Biochemist: The target is an AraC effector-binding domain-containing protein from Eubacteriales, and the binder is a nanobody.

Target: MILKFYICATAETIFPAPVLSMGRTGKYGAENYRLMEAFQLWLNENGLFDQDTVIYGIPMGAPDKTEPARCRYEVCTPLPGYQVSARGSIQCWTPPGGSFLIFQIPHTAGAVQTAWSLCFSELERLEYPLDKSRPVMERYKKRMVDRHRCELCVPVQSPPRHRAGRI

Starting design: QVQLVESGGGMVQPGGSLRLSCAASGFTFSDHAMHWVRRAPGKGPEWVSTIFYKGNSTSYADSVEGRFTISRDNAKNTLYLQMNSLKPEDTALYYCAKLFWGYGAGGDTYWGQGTQVTVSS

A model of the two together, with the target as the first chain:
């Protein structure tokens, strides 16, 4: 393999942390774009839109295996250190944390689509076992988006950490 | 199909003003947040400002807040950046952007060719 779909791949542990989120159910398309834009507007109106902002986009089921009207998409951001209450269309929940393989890719529709199409075979090639119990997440760090990059975070099983000598 | 065309750049002395425009076509402009980004010589891209689709919600990078004003005219499909109290560190290629968001969302990230702003004595 001479060409890869990603600029780099790194292992990362993402710890469980509460998020503020907005979601919808329905056919993927322009409505998911509107969801993300509405979420960013809400963040801005609440002082949460700045260069340190991180937003996750989470397709909650396999789009090619789920009836379009039943597809669920969530957009979320880590809860700030200050108490900000969820209300209205904003929910608060804690995604499961764990180990991820993070693929950095160009911030384009083609690169994101290609990454979704190829990431699972690449995990197998790199010998990272997929963790099917956690969602694949798109990660949009504003600092990276401003440099025309984004990330696909693919959940992987941790290697054993020598559990008999867990320190 | 989607086009973003910037204009209004030029040379100006420190303390001067310029107004940039971005003519947009090929998409429903009034449905999208729009962004200004700049690239200074020898540096990577730097976000400048965002205006949300309603037009009354804006955000600015710390380095330009209070000096720059982003605005939009949805009837004319045009984005603006009013730049006042310009400094030499504002010298950059300025471009507007429409961003892609998420799997299955449709559309793509687009940016224009940019307009050069040079601030020097």
């Amino acid at each position: 393999m001479i060409l890869k779909f990603y600029i780099c791949a790194t292992a990362e542990t993402i710890f469980p942390a509460p998020v503020l989120s907005m979601g919808r159910t329905g056919k993927y398309g322009a409505e998911n774009y509107r969801l993300m834009e509405a979420f960013q507007l809400w963040l801005n109106e609440n002082g949460l839109f700045d260069q340190d902002t991180v937003i996750y986009g989470i397709p909650m089921g396999a789009p090619d295996k789920t009836e379009p009207a039943r597809c669920r998409y969530e957009v979320c951001t880590p809860l700030p250190g200050y108490q900000v209450s969820a209300r209205g269309s904003i929910q608060c929940w804690t995604p499961p944390g764990g180990s991820f393989l993070i693929f950095q890719i160009p911030h384009t529709a083609g690169a994101v689509q290609t990454a979704w199409s190829l990431c699972f075979s690449e995990l197998e090639r790199l010998e990272y076992p997929l963790d099917k119990s956690r969602p694949v997440m798109e990660r949009y760090k504003k600092r990276m988006v401003d440099r025309h990059r984004c990330e696909l975070c693919v959940p992987v099983q941790s290697p054993p950490r020598h559990r008999a000598g867990r320190i | 199909q989607v086009q973003l065309v910037e204009s209004g750049g030029g040379m100006v002395q420190p303390g001067g003003s310029l107004r940039l425009s971005c003519a947009a076509s090929g998409f429903t402009f009034s449905d999208h947040a729009m962004h200004w980004v700049r690239r200074a010589p020898g540096k990577g891209p730097e976000w400048v400002s965002t205006i949300f689709y309603k037009g009354n919600s804006t955000s600015y990078a710390d380095s330009v807040e209070g000096r720059f004003t982003i605005s939009r005219d949805n009837a004319k499909n045009t984005l603006y950046l009013q730049m006042n109290s310009l400094k030499p560190e504002d010298t950059a290629l300025y471009y507007c952007a429409k961003l892609f968001w998420g799997y299955g969302a449709g559309g793509d990230t687009y940016w224009g060719q940019g307009t050069q702003v040079t601030v020097s004595s």

How does the nanobody sit?

Structural biologist: The structures and outcomes here are all computed from models of the interface, not measured. Numbering runs sequentially along each chain, without an antibody scheme. The binder's CDR3 lays W101 against target Y33, M36, E37, Q40, Y140 and V145, while its Y103 reaches target Y28 and W116. CDR2 covers the target's L41, N44 and F49, and the framework meets its K142, D146 and H148.

Biochemist: What does S57Q do in CDR2?

Structural biologist: It scores far below the starting design. The serine hydrogen-bonds to target N44, and glutamine may be too long for that spacing, but the variant cannot be placed reliably.

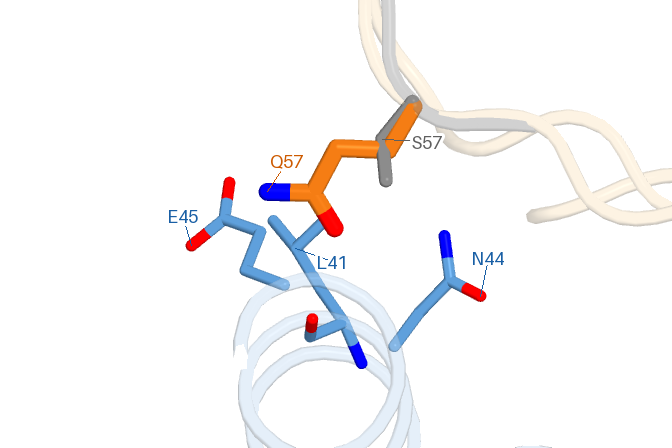
S57Q laid onto the earlier pose, with the old side chain gray, the new one orange and target L41, N44 and E45 blue. The close-ups each come from a single predicted structure, whose polar contacts are dashed; only those that persist from model to model count as bonds in the text.

Biochemist: And G104T, in CDR3?

Structural biologist: That is predicted to diminish binding. The glycine makes a backbone-to-backbone hydrogen bond with target G29. A branched side chain may restrict the loop, though the new pose is uncertain.

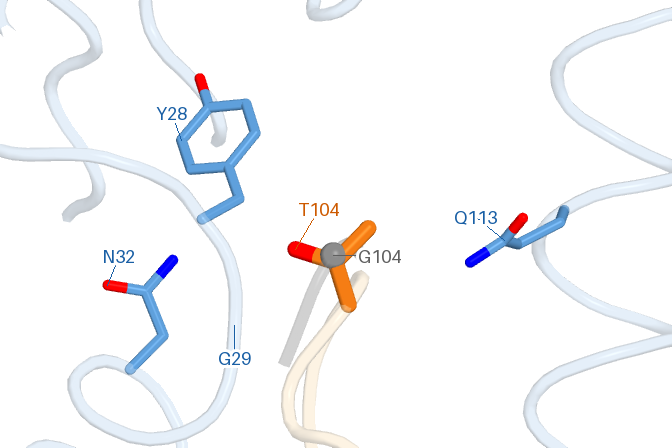
G104T with target Y28, G29 and N32.

Biochemist: Suppose G104Y comes with A105L?

Structural biologist: The pair scores below the running best. The original backbones bond to target G29 and A30, and the alanine rests against target Y33. Without a dependable pose or separate edits, neither takes the blame alone.

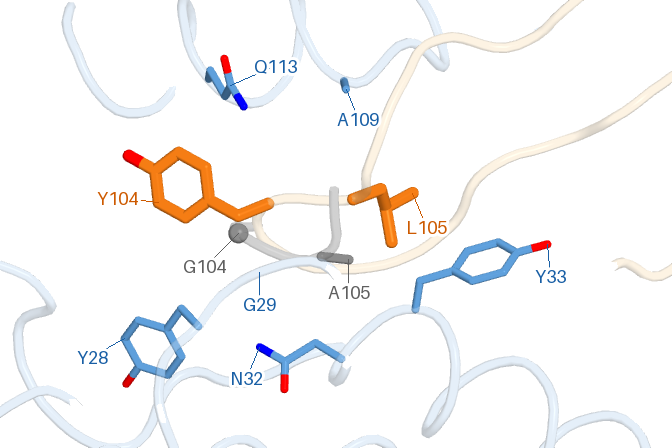
G104Y and A105L with target G29, N32 and Y33.

Biochemist: What about W101H?

Structural biologist: Predicted binding falls sharply. The tryptophan spans a broad patch and hydrogen-bonds to target E37. Histidine's placement is unresolved, but its smaller, more polar ring probably cannot cover that surface.

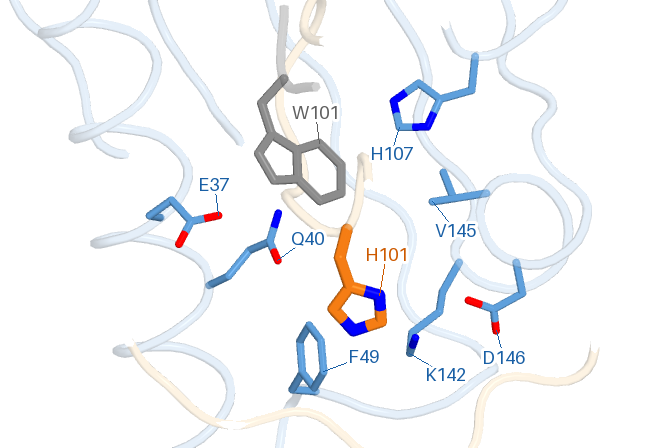
W101H laid onto the earlier pose, with target E37, Q40 and V145.

Biochemist: How does G104D fare?

Structural biologist: It lands far below the running best. Aspartate adds bulk and charge where glycine's backbone meets target G29, although no trustworthy pose shows which matters.

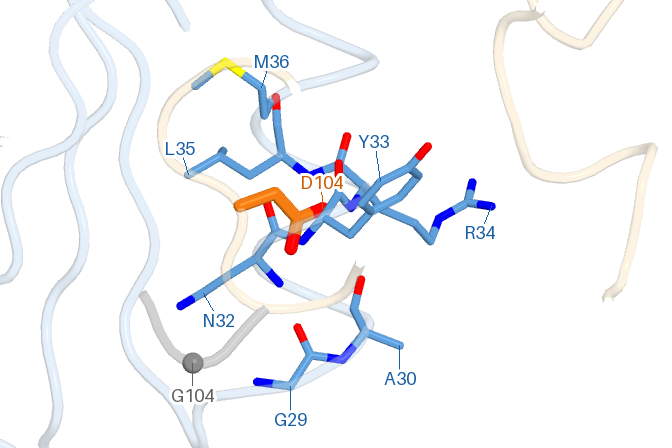
G104D laid onto the earlier pose, with target G29, A30 and Y33.

Biochemist: Back in CDR2, what follows from F52I?

Structural biologist: It is predicted to diminish binding greatly. The phenylalanine lies against target Q40, L41, N44 and F49. Isoleucine's contacts are uncertain, but the result suggests that being hydrophobic is not enough here.

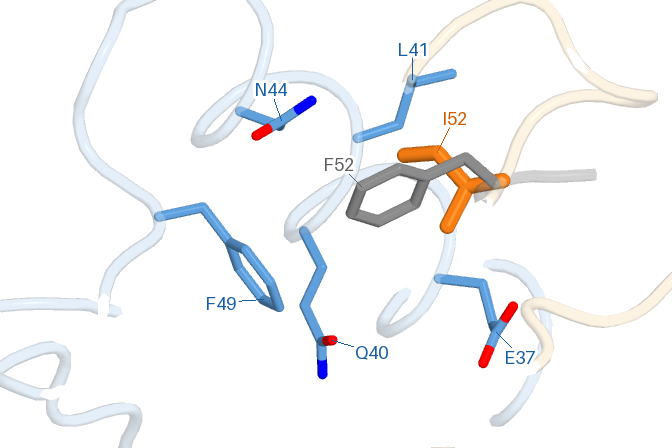
F52I laid onto the earlier pose, with target Q40, L41 and F49.

Biochemist: And F100M in CDR3?

Structural biologist: It scores about level, so the running best stands. Phenylalanine touches target T108, A109 and V112, with a backbone bond to H107; methionine leans on target Y33 instead. Binder W101 and T109 pick up target K142 and H148 respectively, while binder G104 loses its bond to target G29. These shifts may cancel out.

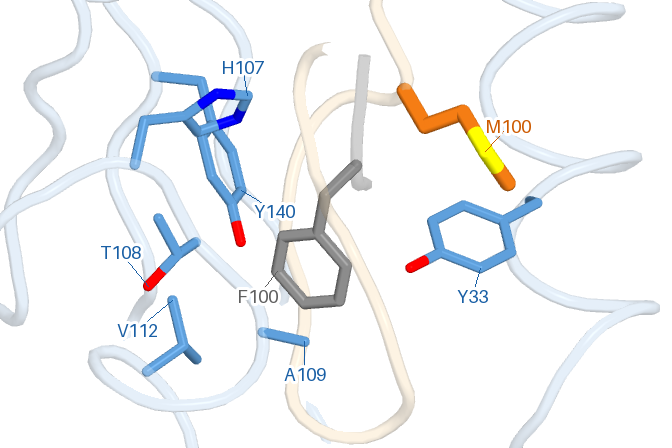
F100M with target Y33, H107, A109 and V112.

Biochemist: What about F52L together with A105V?

Structural biologist: That step scores far below the running best. It alters the ring against target F49 and the alanine against target Y33, and yields no reliable pose. Either edit could be responsible.

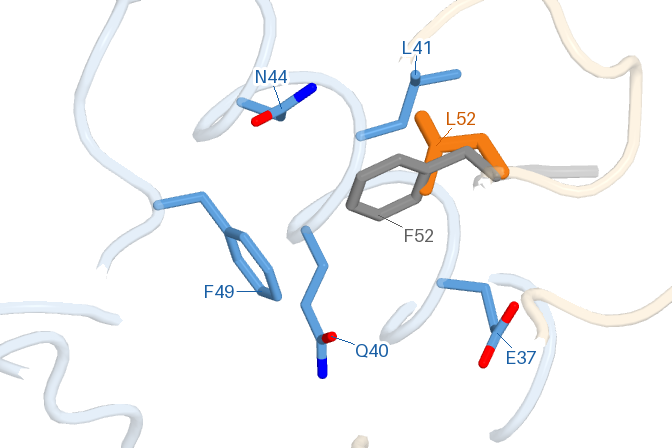
F52L laid onto the earlier pose, with target Q40, L41 and F49.

Biochemist: How about A33S in CDR1 with Y53L in CDR2?

Structural biologist: Together they are predicted to boost binding greatly, and both carry forward in the running best. Serine keeps alanine's backbone bond to target E37 and adds one from its hydroxyl, a natural partner for a carboxylate. Leucine retains tyrosine's contact with target E37 but gives up L41. Binder K54 also leaves target L41, and binder L99 loses a backbone bond to target Y33. The added hydrogen bond plausibly helps, but neither edit is isolated.

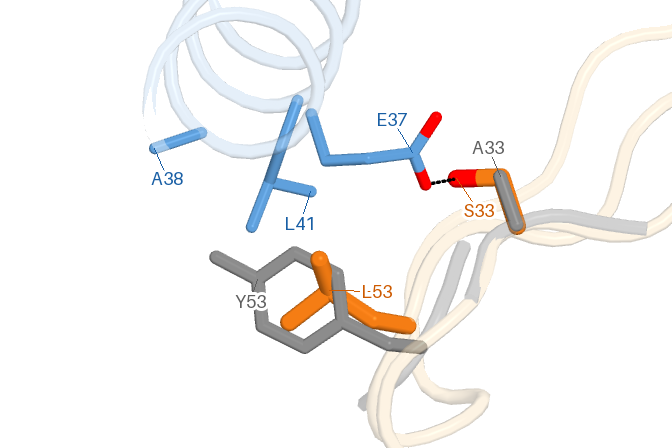
A33S and Y53L with target E37, A38 and L41.

Biochemist: On that background, what does F52Y do?

Structural biologist: It falls far below the new running best. The pose is uncertain, but the added hydroxyl may crowd the patch around target L41 and F49. With the isoleucine result, this suggests a close fit to phenylalanine.

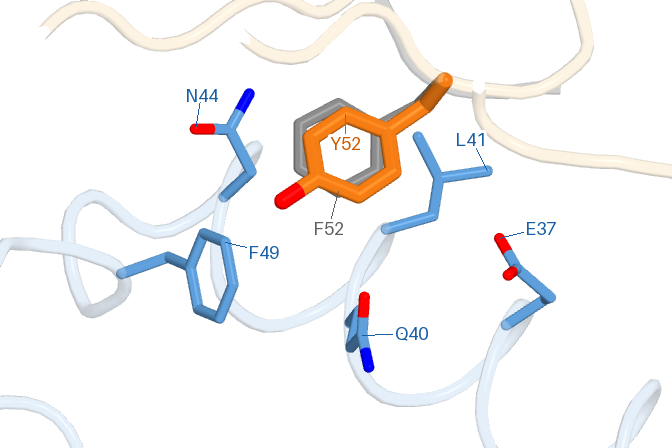
F52Y with target Q40, L41, N44 and F49.

Biochemist: And Y103R in CDR3?

Structural biologist: Expected binding is much diminished. Arginine keeps tyrosine's contacts with target Y28 and W116 and adds backbone bonds to target N32 and Y73. However, binder W101 loses its packing against target Y33 and its bond to E37, and binder F100 leaves target V112. Disturbing those neighbours may outweigh the gains.

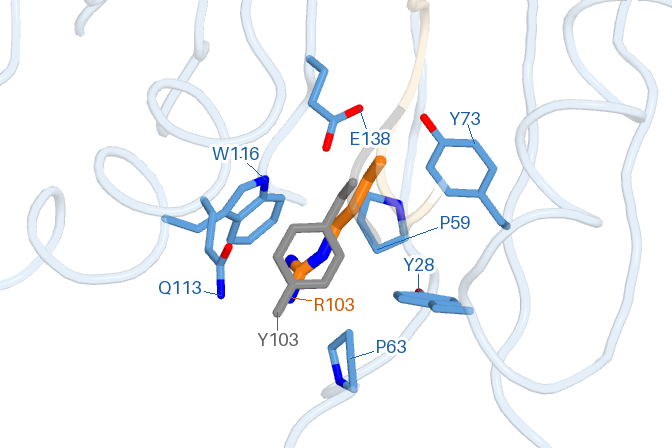
Y103R with target Y28, Y73, W116 and E138.

Biochemist: What happens with T109D, further along CDR3?

Structural biologist: It scores above the running best and is kept. Threonine only grazes target H107 by this stage, whereas aspartate sits against it and forms a hydrogen bond. A carboxylate suits histidine's ring NH, which may explain the gain. Binder Y103 also engages target Y73, and binder S59 bonds to target F49's backbone, though binder W101 loses its bond to target E37.

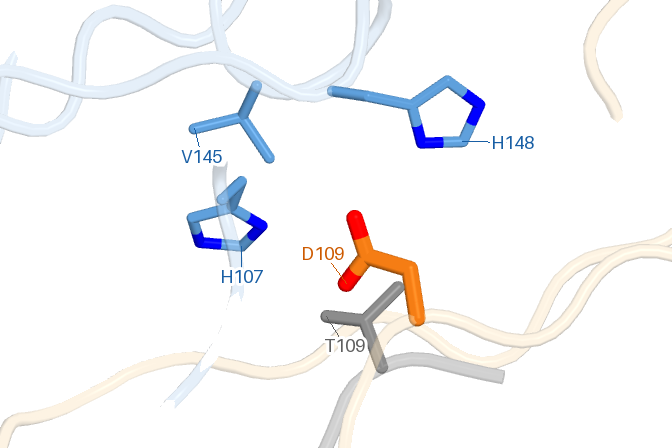
T109D with target H107, V145 and H148.

Biochemist: What about Y103F with G107W, both in CDR3?

Structural biologist: They score far below the running best. Phenylalanine preserves tyrosine's contacts, including target Y28, P59, Y73 and W116. The glycine just brushes target A109, and tryptophan only skims that residue and target A30. The contacts don't explain this drop.

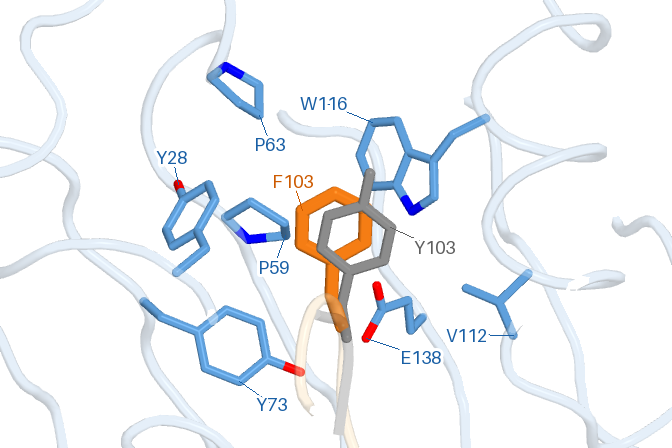
Y103F with target Y28, P59, Y73 and W116.

Biochemist: And S59L in CDR2 with L99I in CDR3?

Structural biologist: This pair is predicted to diminish binding. The new leucine still touches target F49 but lacks serine's hydroxyl to bond with its backbone. Binder position 99 stays marginal either way. Other contacts come and go, with binder T50 losing target F49, so the missing bond is only one possible cause.

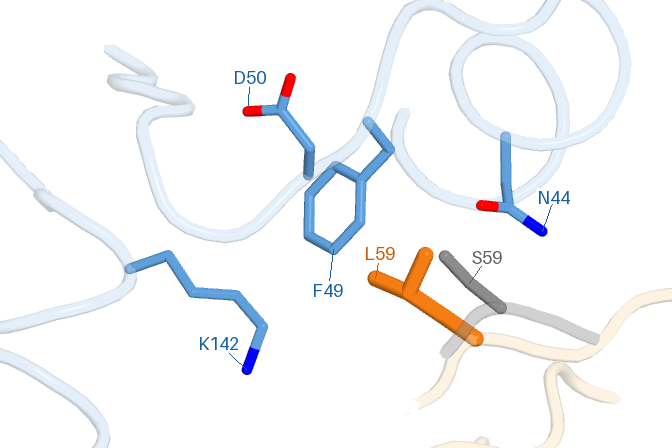
S59L with target N44, F49 and D50.

Biochemist: What does S33R do in CDR1?

Structural biologist: It scores far below the running best. Serine bonds to target E37 through both backbone and side chain. Arginine offers a complementary charge but may be too large; no credible pose settles it.

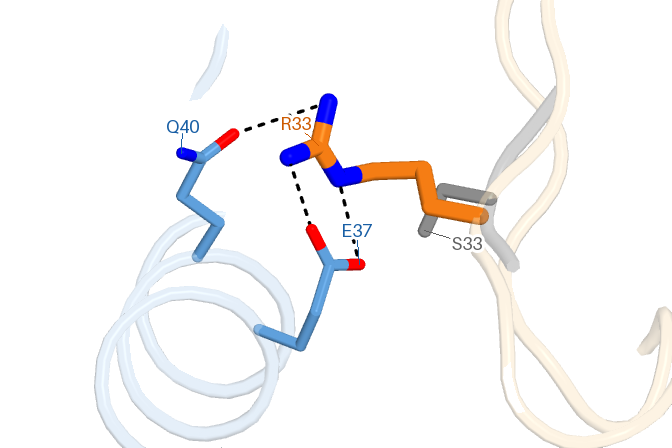
S33R with target E37 and Q40.

Biochemist: And G104A?

Structural biologist: Predicted binding drops steeply. Alanine touches target Y33, but the backbone bond to target G29 disappears. Binder A105 loses target Y33, and binder Y103 loses its bond to target N32. Since F100M sheds the G29 bond at no evident cost, I infer that glycine matters for the loop's overall shape.

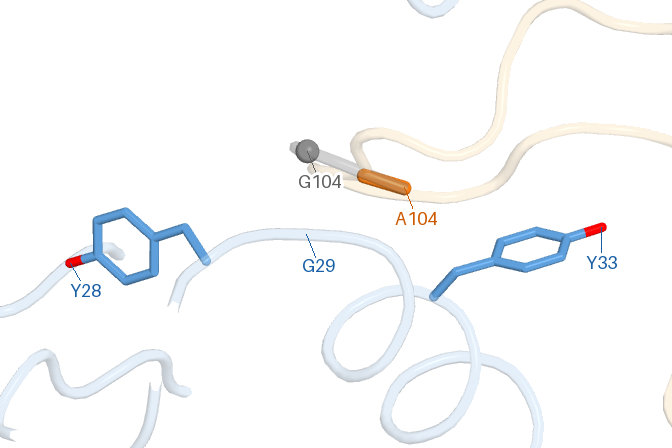
G104A with target Y28, G29 and Y33.

Biochemist: Which design is best overall?

Structural biologist: The one carrying A33S, Y53L and T109D. It scores far above the start, with moderate confidence in its predicted interface.

Final design: QVQLVESGGGMVQPGGSLRLSCAASGFTFSDHSMHWVRRAPGKGPEWVSTIFLKGNSTSYADSVEGRFTISRDNAKNTLYLQMNSLKPEDTALYYCAKLFWGYGAGGDDYWGQGTQVTVSS

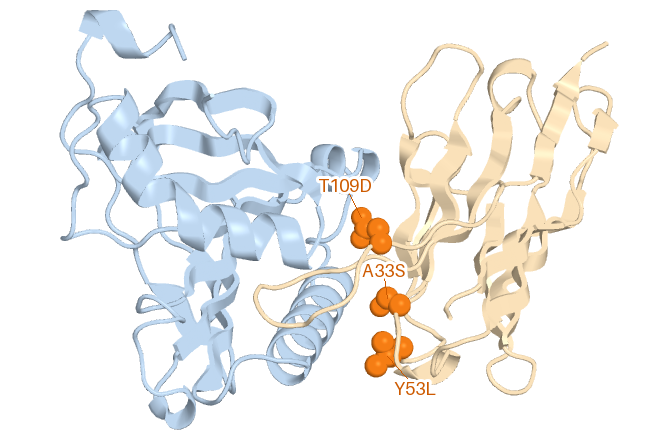
The final complex, with the target pale blue, the binder pale orange and the A33S, Y53L and T109D side chains as orange spheres.

Biochemist: So what does this target want from a binder?

Structural biologist: The predictions favor particular aromatics on the binder: F52 against target L41 and F49, W101 across target M36, Q40, Y140 and V145, and Y103 beside target Y28 and W116. Binder position 100 is more forgiving, accepting methionine as well as phenylalanine.

Around these, they favor short polar side chains: binder S33 for target E37, in company with binder L53; S57 for target N44; S59 for target F49's backbone; and D109 for target H107. The preferences for L53 and S59 rest on paired edits.

They also favor keeping glycine at binder position 104, where every replacement tried scores lower. The edits they argue against elsewhere are long side chains at 33 and 57, arginine at 103, and changes to the rings at 52 and 101, even one as modest as the hydroxyl of F52Y.